Designing a minibinder against protocatechuate 3,4-dioxygenase subunit alpha

Target, a bacterial protein: MTTPSQTVGPFFGHALPYEGGPEIVAGARRDAIRVHGRVYDGAGAPVPDALVEIWQADETGTIPRGPGGLRRAVGGFSGFGRCPTGADGSYWFSTVKPGPVGAGAPYLAVLVFARGLLKPVFTRLYFPEDAHDEDPLLAEVPVARRDTLIAEREADGSYRFDIHLQGERETVFLGF

Starting binder, 63 residues: GLSEYFANLVQDFFEQIDEAGNPAARARLEELLQQAKEENGDGELTDESARAARLQLMHEFAR

Here is the predicted structure of the unmutated complex.
């Protein structure tokens, strides 16, 4: 069955026709990790018209710089992927766990576009197995809200990260 | 070169920084984009270099 229309507001339309999808690395790679979750609105209902993006360093903590001064690494790791949400608000990615950038904990930068948002919102996905006490960003987040930035490791080894756009369980979104 | 998608995202990023009132973050983004242009052979941004600049800024200034 085909899902309902995924039409979103003007800013989401700008984003749709572009390279890259949820398979940032092939799922069959030994070091591939699966990241998945659902996007929820303030009432706790799934958001089927969202687009989730991941931006990340590579497994050594190096931000991919592209062809400018250096060639892309063998395999062409982009550090970027995007996945529209399904009818149930679900999204997924196949990627690699990034190394830490500098002294902080490893993380994925996560952007969400959704109908009704004038601009994308962004957050970070931290991994539950890492030490978080010394991460400079998490140190600024109230302790009671830090869990909204930490993925859950599931029994199958995948990482679940639900995104709550508003409401009591709202994910901490970042600014400048 | 730079796709319309990433050009729009760069503009949106500047707007978000301006709304937050963080001139240091704005100056840093300008510096990172200029450095990316200088590293590229034709002096222009590419999608990859814009992505790298944005991720670096988010690492340094997100709160």
């Amino acid at each position: 069955m085909t899902t309902p229309s995924q039409t979103v507001g003007p800013f989401f339309g700008h984003a749709l026709p572009y390279e890259g999808g949820p398979e940032i690395v092939a799922g069959a790679r030994r070091d591939a990790i699966r990241v998945h979750g659902r996007v929820y609105d303030g009432a706790g209902a799934p958001v089927p018209d969202a687009l989730v993006e991941i931006w990340q360093a590579d497994e050594t903590g190096t931000i991919p710089r592209g062809p400018g001064g250096l060639r892309r690494a063998v395999g062409g790791f982009s550090g970027f992927g995007r996945c529209p949400t399904g009818a149930d608000g679900s999204y997924w990615f196949s990627t690699v766990k990034p190394g830490p950038v500098g002294a902080g904990a490893p993380y994925l930068a996560v952007l969400v576009f959704a109908r009704g948002l004038l601009k994308p919102v962004f957050t970070r996905l931290y991994f539950p197995e890492d030490a978080h006490d010394e991460d400079p960003l998490l140190a600024e987040v109230p302790v009671a809200r830090r869990d909204t930035l930490i993925a859950e490791r599931e029994a199958d080894g995948s990482y679940r990260f639900d995104i709550h756009l508003q409401g009591e369980r709202e994910t901490v979104f970042l600014g400048f | 070169g730079l796709s319309e998608y990433f050009a729009n995202l760069v503009q949106d990023f500047f707007e978000q920084i301006d709304e937050a009132g963080n001139p240091a973050a704005r100056a840093r983004l300008e510096e990172l984009l200029q450095q990316a242009k200088e590293e590229n052979g034709d002096g222009e941004l590419t999608d990859e270099s814009a992505r790298a600049a944005r991720l670096q800024l988010m690492h340094e200034f997100a709160r």

The binder's first and third helices lie against a largely nonpolar target surface that includes Trp55, Phe80 and Phe113. Target Arg65, Arg82 and Lys119 add positive charges, and Phe176 ends the chain. All structures and binding effects here are computed, not measured. Every substitution is in the binder, and each mutant is compared with the working design, the best so far.

1. Problem: Glu19 grazes target Lys119, while Asn22 packs on target Phe176 and hydrogen-bonds to its backbone. Should E19Q+N22W bind worse? Solution: Yes, far worse by prediction. No reliable pose emerges. Tryptophan may be too bulky here, but the substitutions cannot be separated.

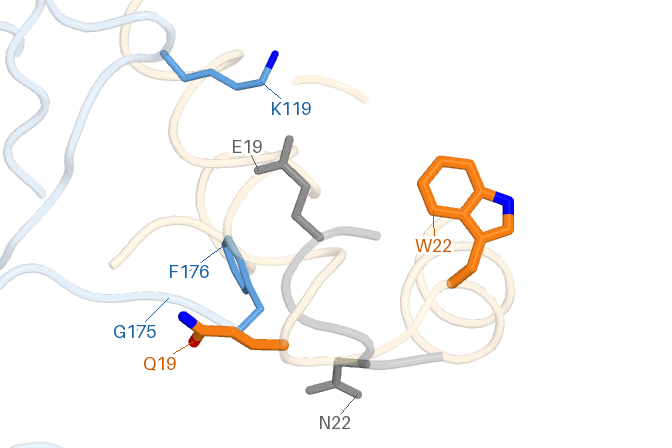
E19Q+N22W laid onto the earlier pose near Lys119, Gly175 and Phe176, with old side chains gray, new ones orange and target residues blue. Only one of the repeated predictions is pictured each time, with dashes for its possible hydrogen bonds; only those that persist from model to model count as bonds in the text.

2. Problem: Tyr5 packs on target Tyr18 and Arg82 and hydrogen-bonds to Glu53; Ala52 lightly brushes target residues 63–65. How would Y5E+A52I fare? Solution: Likely worse. Ile52 packs on target Arg65. Glu5 pairs with target Arg82 but approaches Glu53, and binder Phe6 loses aromatic packing. Charge repulsion may contribute.

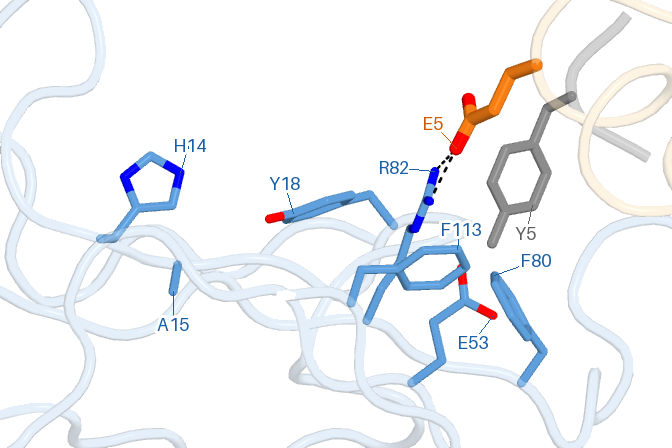
Y5E with target Tyr18, Glu53, Phe80 and Arg82.

3. Problem: Phe13 packs on target Phe176; Gln34 has no lasting contact. Determine whether predicted binding rises after F13Q+Q34E. Solution: It rises, and this becomes the working design. Gln13 only skims Phe176 and Glu34 makes no steady contact, but binder Tyr5 reaches target Phe80 and binder Arg51 bonds to the Ser78 backbone. The benefit may be indirect.

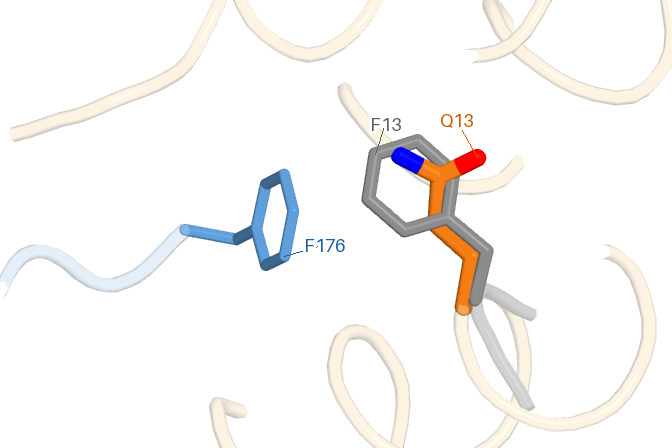
F13Q with target Phe176.

4. Problem: Glu15 forms a salt bridge with target Lys119. Is E15D predicted to strengthen or weaken binding? Solution: Neither; it stays about the same, and Glu15 remains. The shorter aspartate loses the bridge, suggesting that this pairing contributes little.

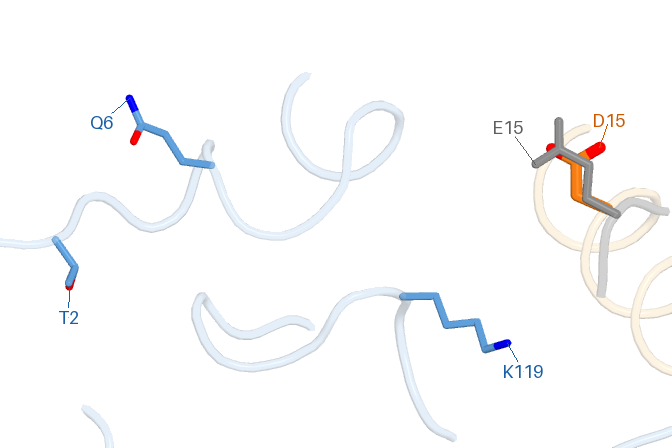
E15D with target Thr2, Gln6 and Lys119.

5. Problem: Glu15 pairs with target Lys119, and Ala52 packs on target Arg65. Should E15L+A52D bind worse? Solution: Yes, the prediction is worse. Leu15 loses contact. Asp52 meets target Pro64 and pairs with Arg72, but binder Glu48 and Gln56 lose packing. Since Glu15's bridge seems dispensable, disturbance around position 52 is a plausible cause.

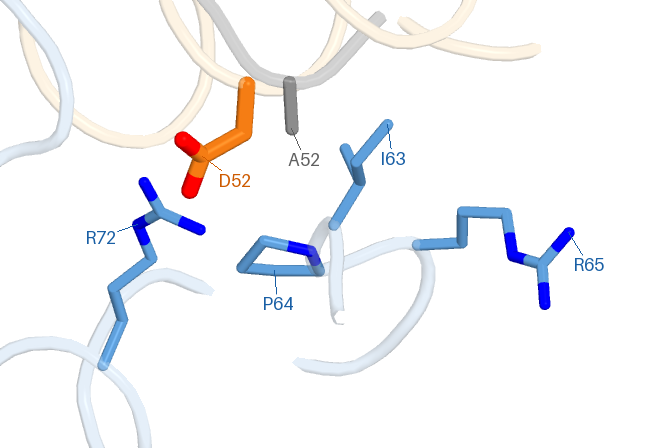
A52D with target Ile63, Pro64, Arg65 and Arg72.

6. Problem: Ala52 rests on target Arg65, and Gln56 on target Ile63. Were the binder to carry A52S+Q56E, how would it fare? Solution: Likely worse. Ser52 bonds to the target Pro64 backbone and Glu56 pairs with Arg65, but the binder shifts and loses contacts elsewhere. The new polar links apparently fail to compensate.

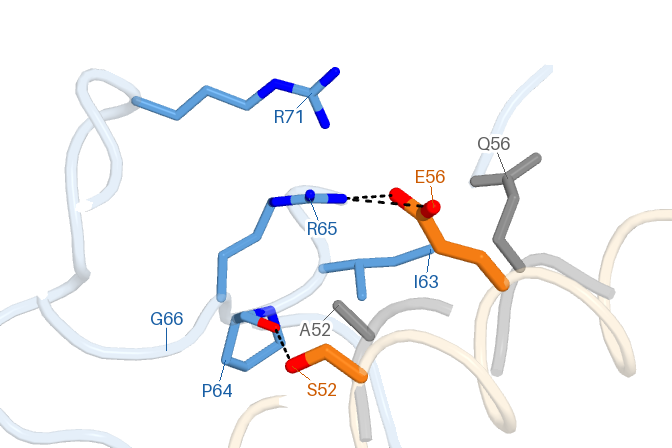
A52S+Q56E with target Ile63, Pro64 and Arg65.

7. Problem: Glu15 bridges to target Lys119, and Leu57 packs on target Phe176. Determine whether computed binding rises after E15T+L57A. Solution: No, it falls. Thr15 loses contact, Ala57 meets target Phe11, and the binder slides, taking its Tyr5 and Phe6 off target Phe80. Leucine's bulk may help hold the pose.

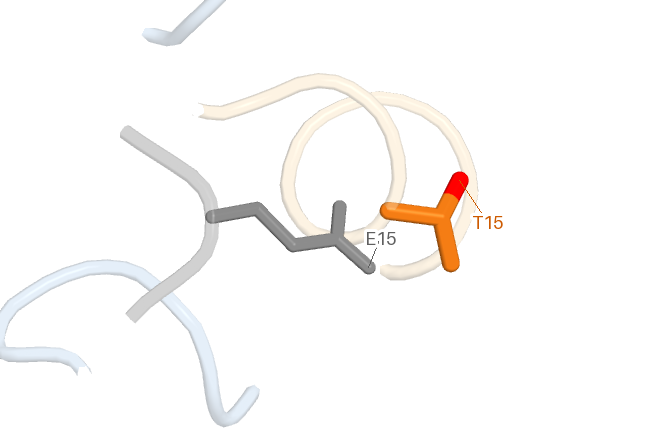
E15T, with the old binder laid onto the new pose and no target residue close enough to draw.

8. Problem: Tyr5 packs on target Leu16, Phe80 and Arg82 and hydrogen-bonds to Glu53. Is Y5I predicted to strengthen or weaken binding? Solution: To weaken it. Ile5 makes no steady contact. Short, branched and nonpolar, it probably suits this charged patch less well than a ring that can hydrogen-bond.

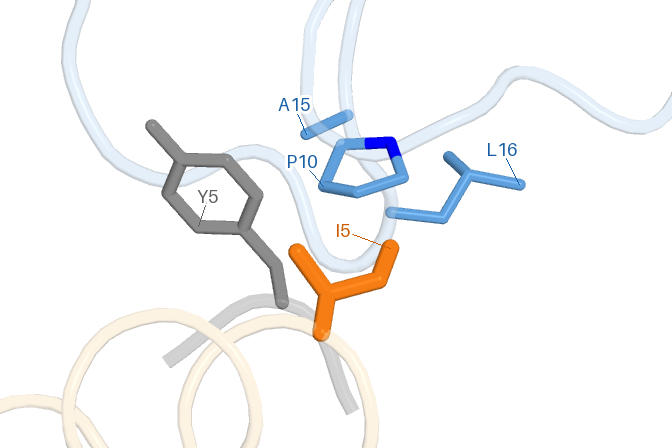
Y5I, with the old binder laid onto the new pose, near target Pro10, Ala15 and Leu16.

9. Problem: Phe6 packs on target Trp55 and Phe80, and Gln16 on target Phe176. Should F6W+Q16M bind worse? Solution: No, it is predicted to bind far better and becomes the working design. Trp6 keeps both aromatic partners, while Met16 reaches target Leu111, Pro120 and Phe176. The broader ring and flexible nonpolar chain probably bury more hydrophobic surface, though their shares are unknown.

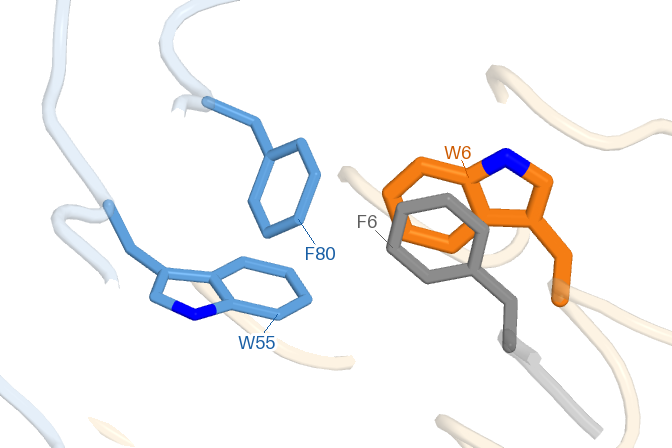
F6W with target Trp55 and Phe80.

10. Problem: Arg63 packs on target Phe176 and hydrogen-bonds to the backbones of Gly175 and Phe176. How would R63Y fare? Solution: Likely worse. Tyr63 keeps the backbone link to Gly175 and packs there, but loses Phe176. Arginine's reach and positive charge may better suit the target's chain end.

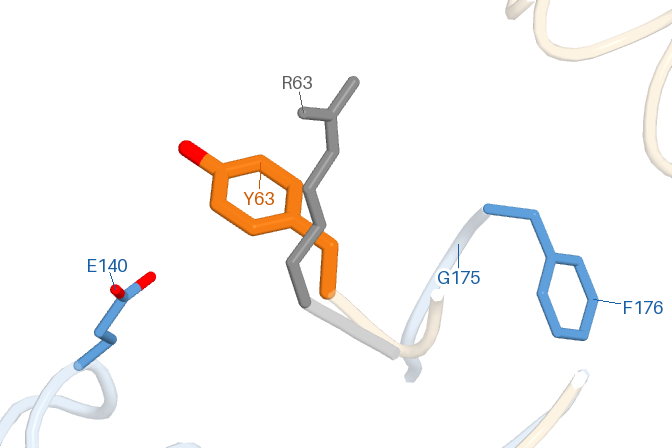
R63Y with target Glu140, Gly175 and Phe176.

11. Problem: Ala52 packs on target Arg65; Phe61 grazes target Gly175 and Phe176. Determine whether predicted binding rises after A52L+F61L. Solution: No, it falls sharply, with no trustworthy pose. Leu52 might crowd the target loop, or Leu61 might unsettle the binder's fold; there are no contacts to distinguish these ideas.

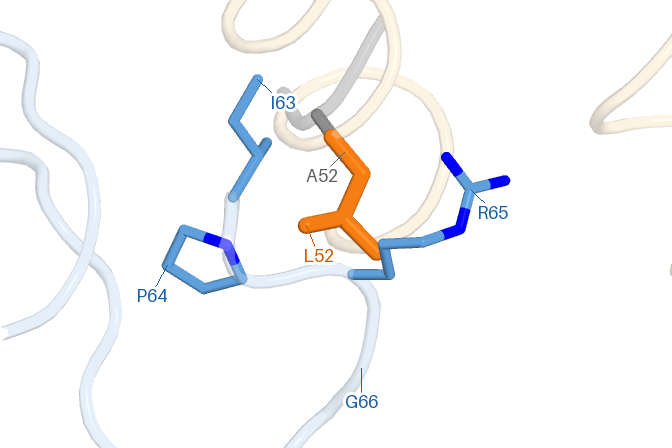
A52L laid onto the earlier pose beside target Ile63, Pro64, Arg65 and Gly66.

12. Problem: Tyr5 packs on target Tyr18 and Arg82, also hydrogen-bonding to the latter; Glu39 pairs with target Arg65. Is Y5H+E39Y predicted to strengthen or weaken binding? Solution: Neither, so the working design stands. His5 just brushes target Phe80 and Arg82, and Tyr39 bonds to the Gly68 backbone. Another polar ring may suffice at position 5, or Tyr39 may offset a loss.

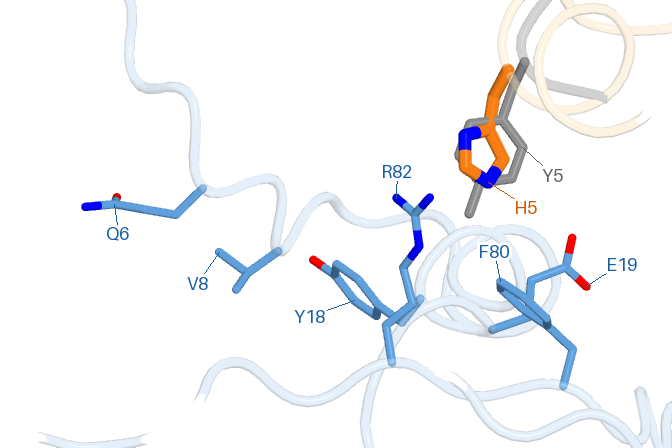
Y5H with target Tyr18, Phe80 and Arg82.

13. Problem: Gln13 now packs on target Phe176, and Glu48 on target Gly66 and Pro67. Should Q13F+E48D bind worse? Solution: Yes, far worse in the model. Phe13 meets target Leu111 and Phe176, Asp48 turns to target Tyr18, and the pose shifts, with binder Met16 leaving target Pro120. The result fits mutant 3, but neither isolates position 13.

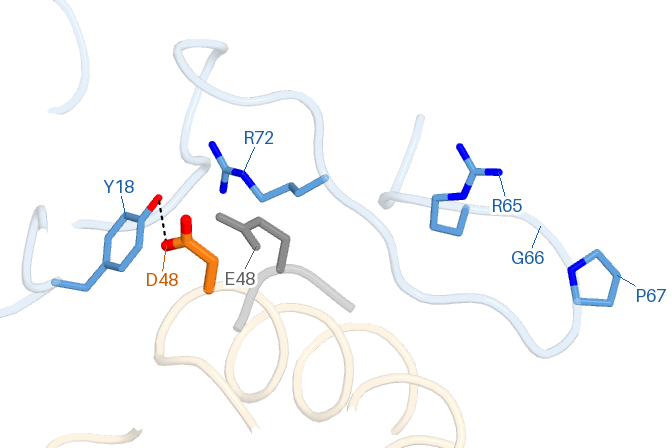
E48D with target Tyr18, Arg65, Gly66 and Pro67.

14. Problem: Glu4 has no stable contact, and Leu9 only skims target Glu53, Phe80 and Arg82. How would E4D+L9Y fare? Solution: Likely on par, so neither is kept. Asp4 stays out of contact. Tyr9 hydrogen-bonds to target Glu53 and Arg82 and packs on Trp55 and Phe80. These additions leave the flat result unexplained.

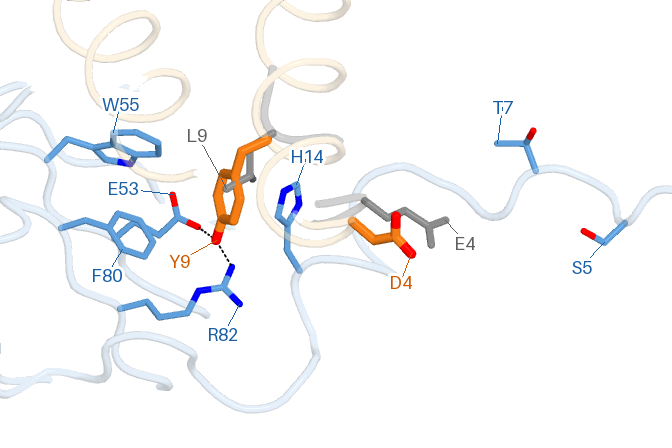
E4D+L9Y with target Glu53, Trp55, Phe80 and Arg82.

15. Problem: Ala20 packs on target Phe176. Determine whether computed binding rises after A20K. Solution: No, it drops steeply. Lys20 hardly reaches target Gly175 and Phe176, and binder Glu15 replaces Glu19 as the partner of target Lys119. A long, charged chain probably cannot reproduce alanine's close fit against the ring.

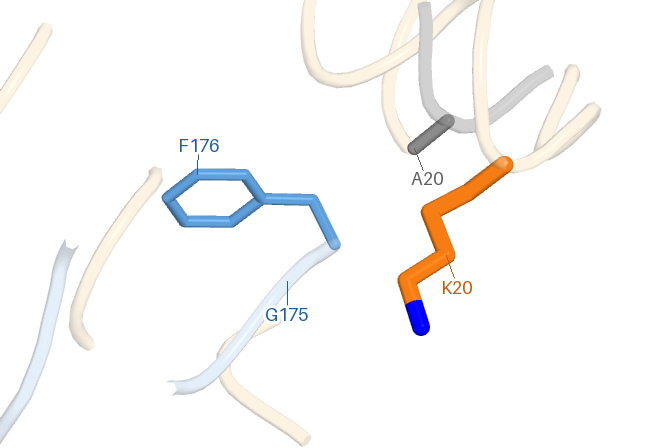
A20K with target Gly175 and Phe176.

16. Problem: Arg54 packs on target Trp55. Is R54M predicted to strengthen or weaken binding? Solution: To strengthen it, giving a new working design. Met54 keeps Trp55, and the pose adjusts: binder Leu9 gains target Phe113 and Pro120, while binder Met16 leaves Pro120. Methionine probably covers the ring without the cost of burying a charge.

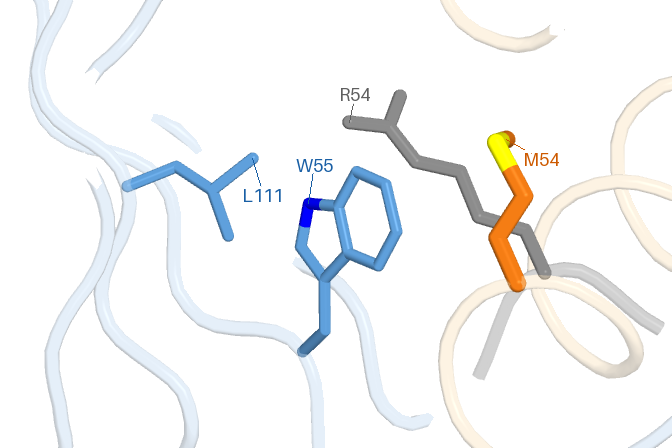
R54M with target Trp55 and Leu111.

17. Problem: Arg51 packs on target Trp55 and Phe80. Should R51I bind worse? Solution: Yes, it is expected to bind far worse. Ile51 retains only Phe80, and binder Leu9, Asp12 and Glu48 lose contacts too. Arginine's length and flat, charged tip probably let it span both rings.

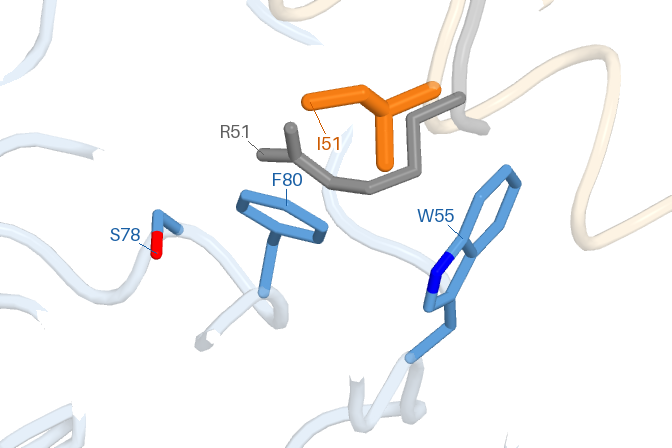
R51I with target Trp55, Ser78 and Phe80.

The best design is mutant 16, carrying F6W+F13Q+Q16M+Q34E+R54M. Its modelled interface is confident, and its predicted binding is far better than the starting binder's.

Final binder: GLSEYWANLVQDQFEMIDEAGNPAARARLEELLEQAKEENGDGELTDESARAAMLQLMHEFAR

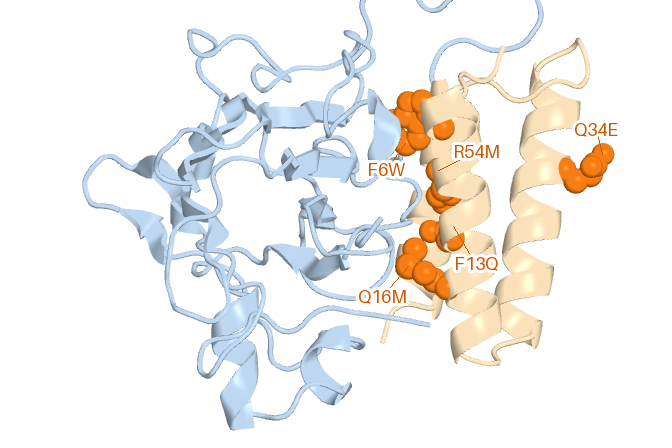
The final complex, with the target pale blue, the binder pale orange and side chains that differ from the start as orange spheres.

The predictions favor broad coverage of target Trp55 and Phe80, with binder Trp6, a long arginine at 51 and an uncharged methionine at 54. Binder Leu9, Leu55 and Met58 complete this packing, and His59 hydrogen-bonds to target Val101, Tyr107 and Arg124, although the last three binder positions are untested. Beside target Glu53 and Arg82, binder position 5 appears to suit a polar ring.

Around target Phe176, the predictions favor a small residue at binder position 20 and arginine at 63. Gln13 and Met16 also belong to the favored arrangement, though each arrives with a second substitution.

They discourage isoleucine at binder positions 5 and 51, lysine at 20 and tyrosine at 63. Alanine is the cautious choice at 52, where every replacement, always in a pair, accompanies weaker predicted binding. Extra salt bridges and hydrogen bonds do not reliably help, especially when existing packing is lost.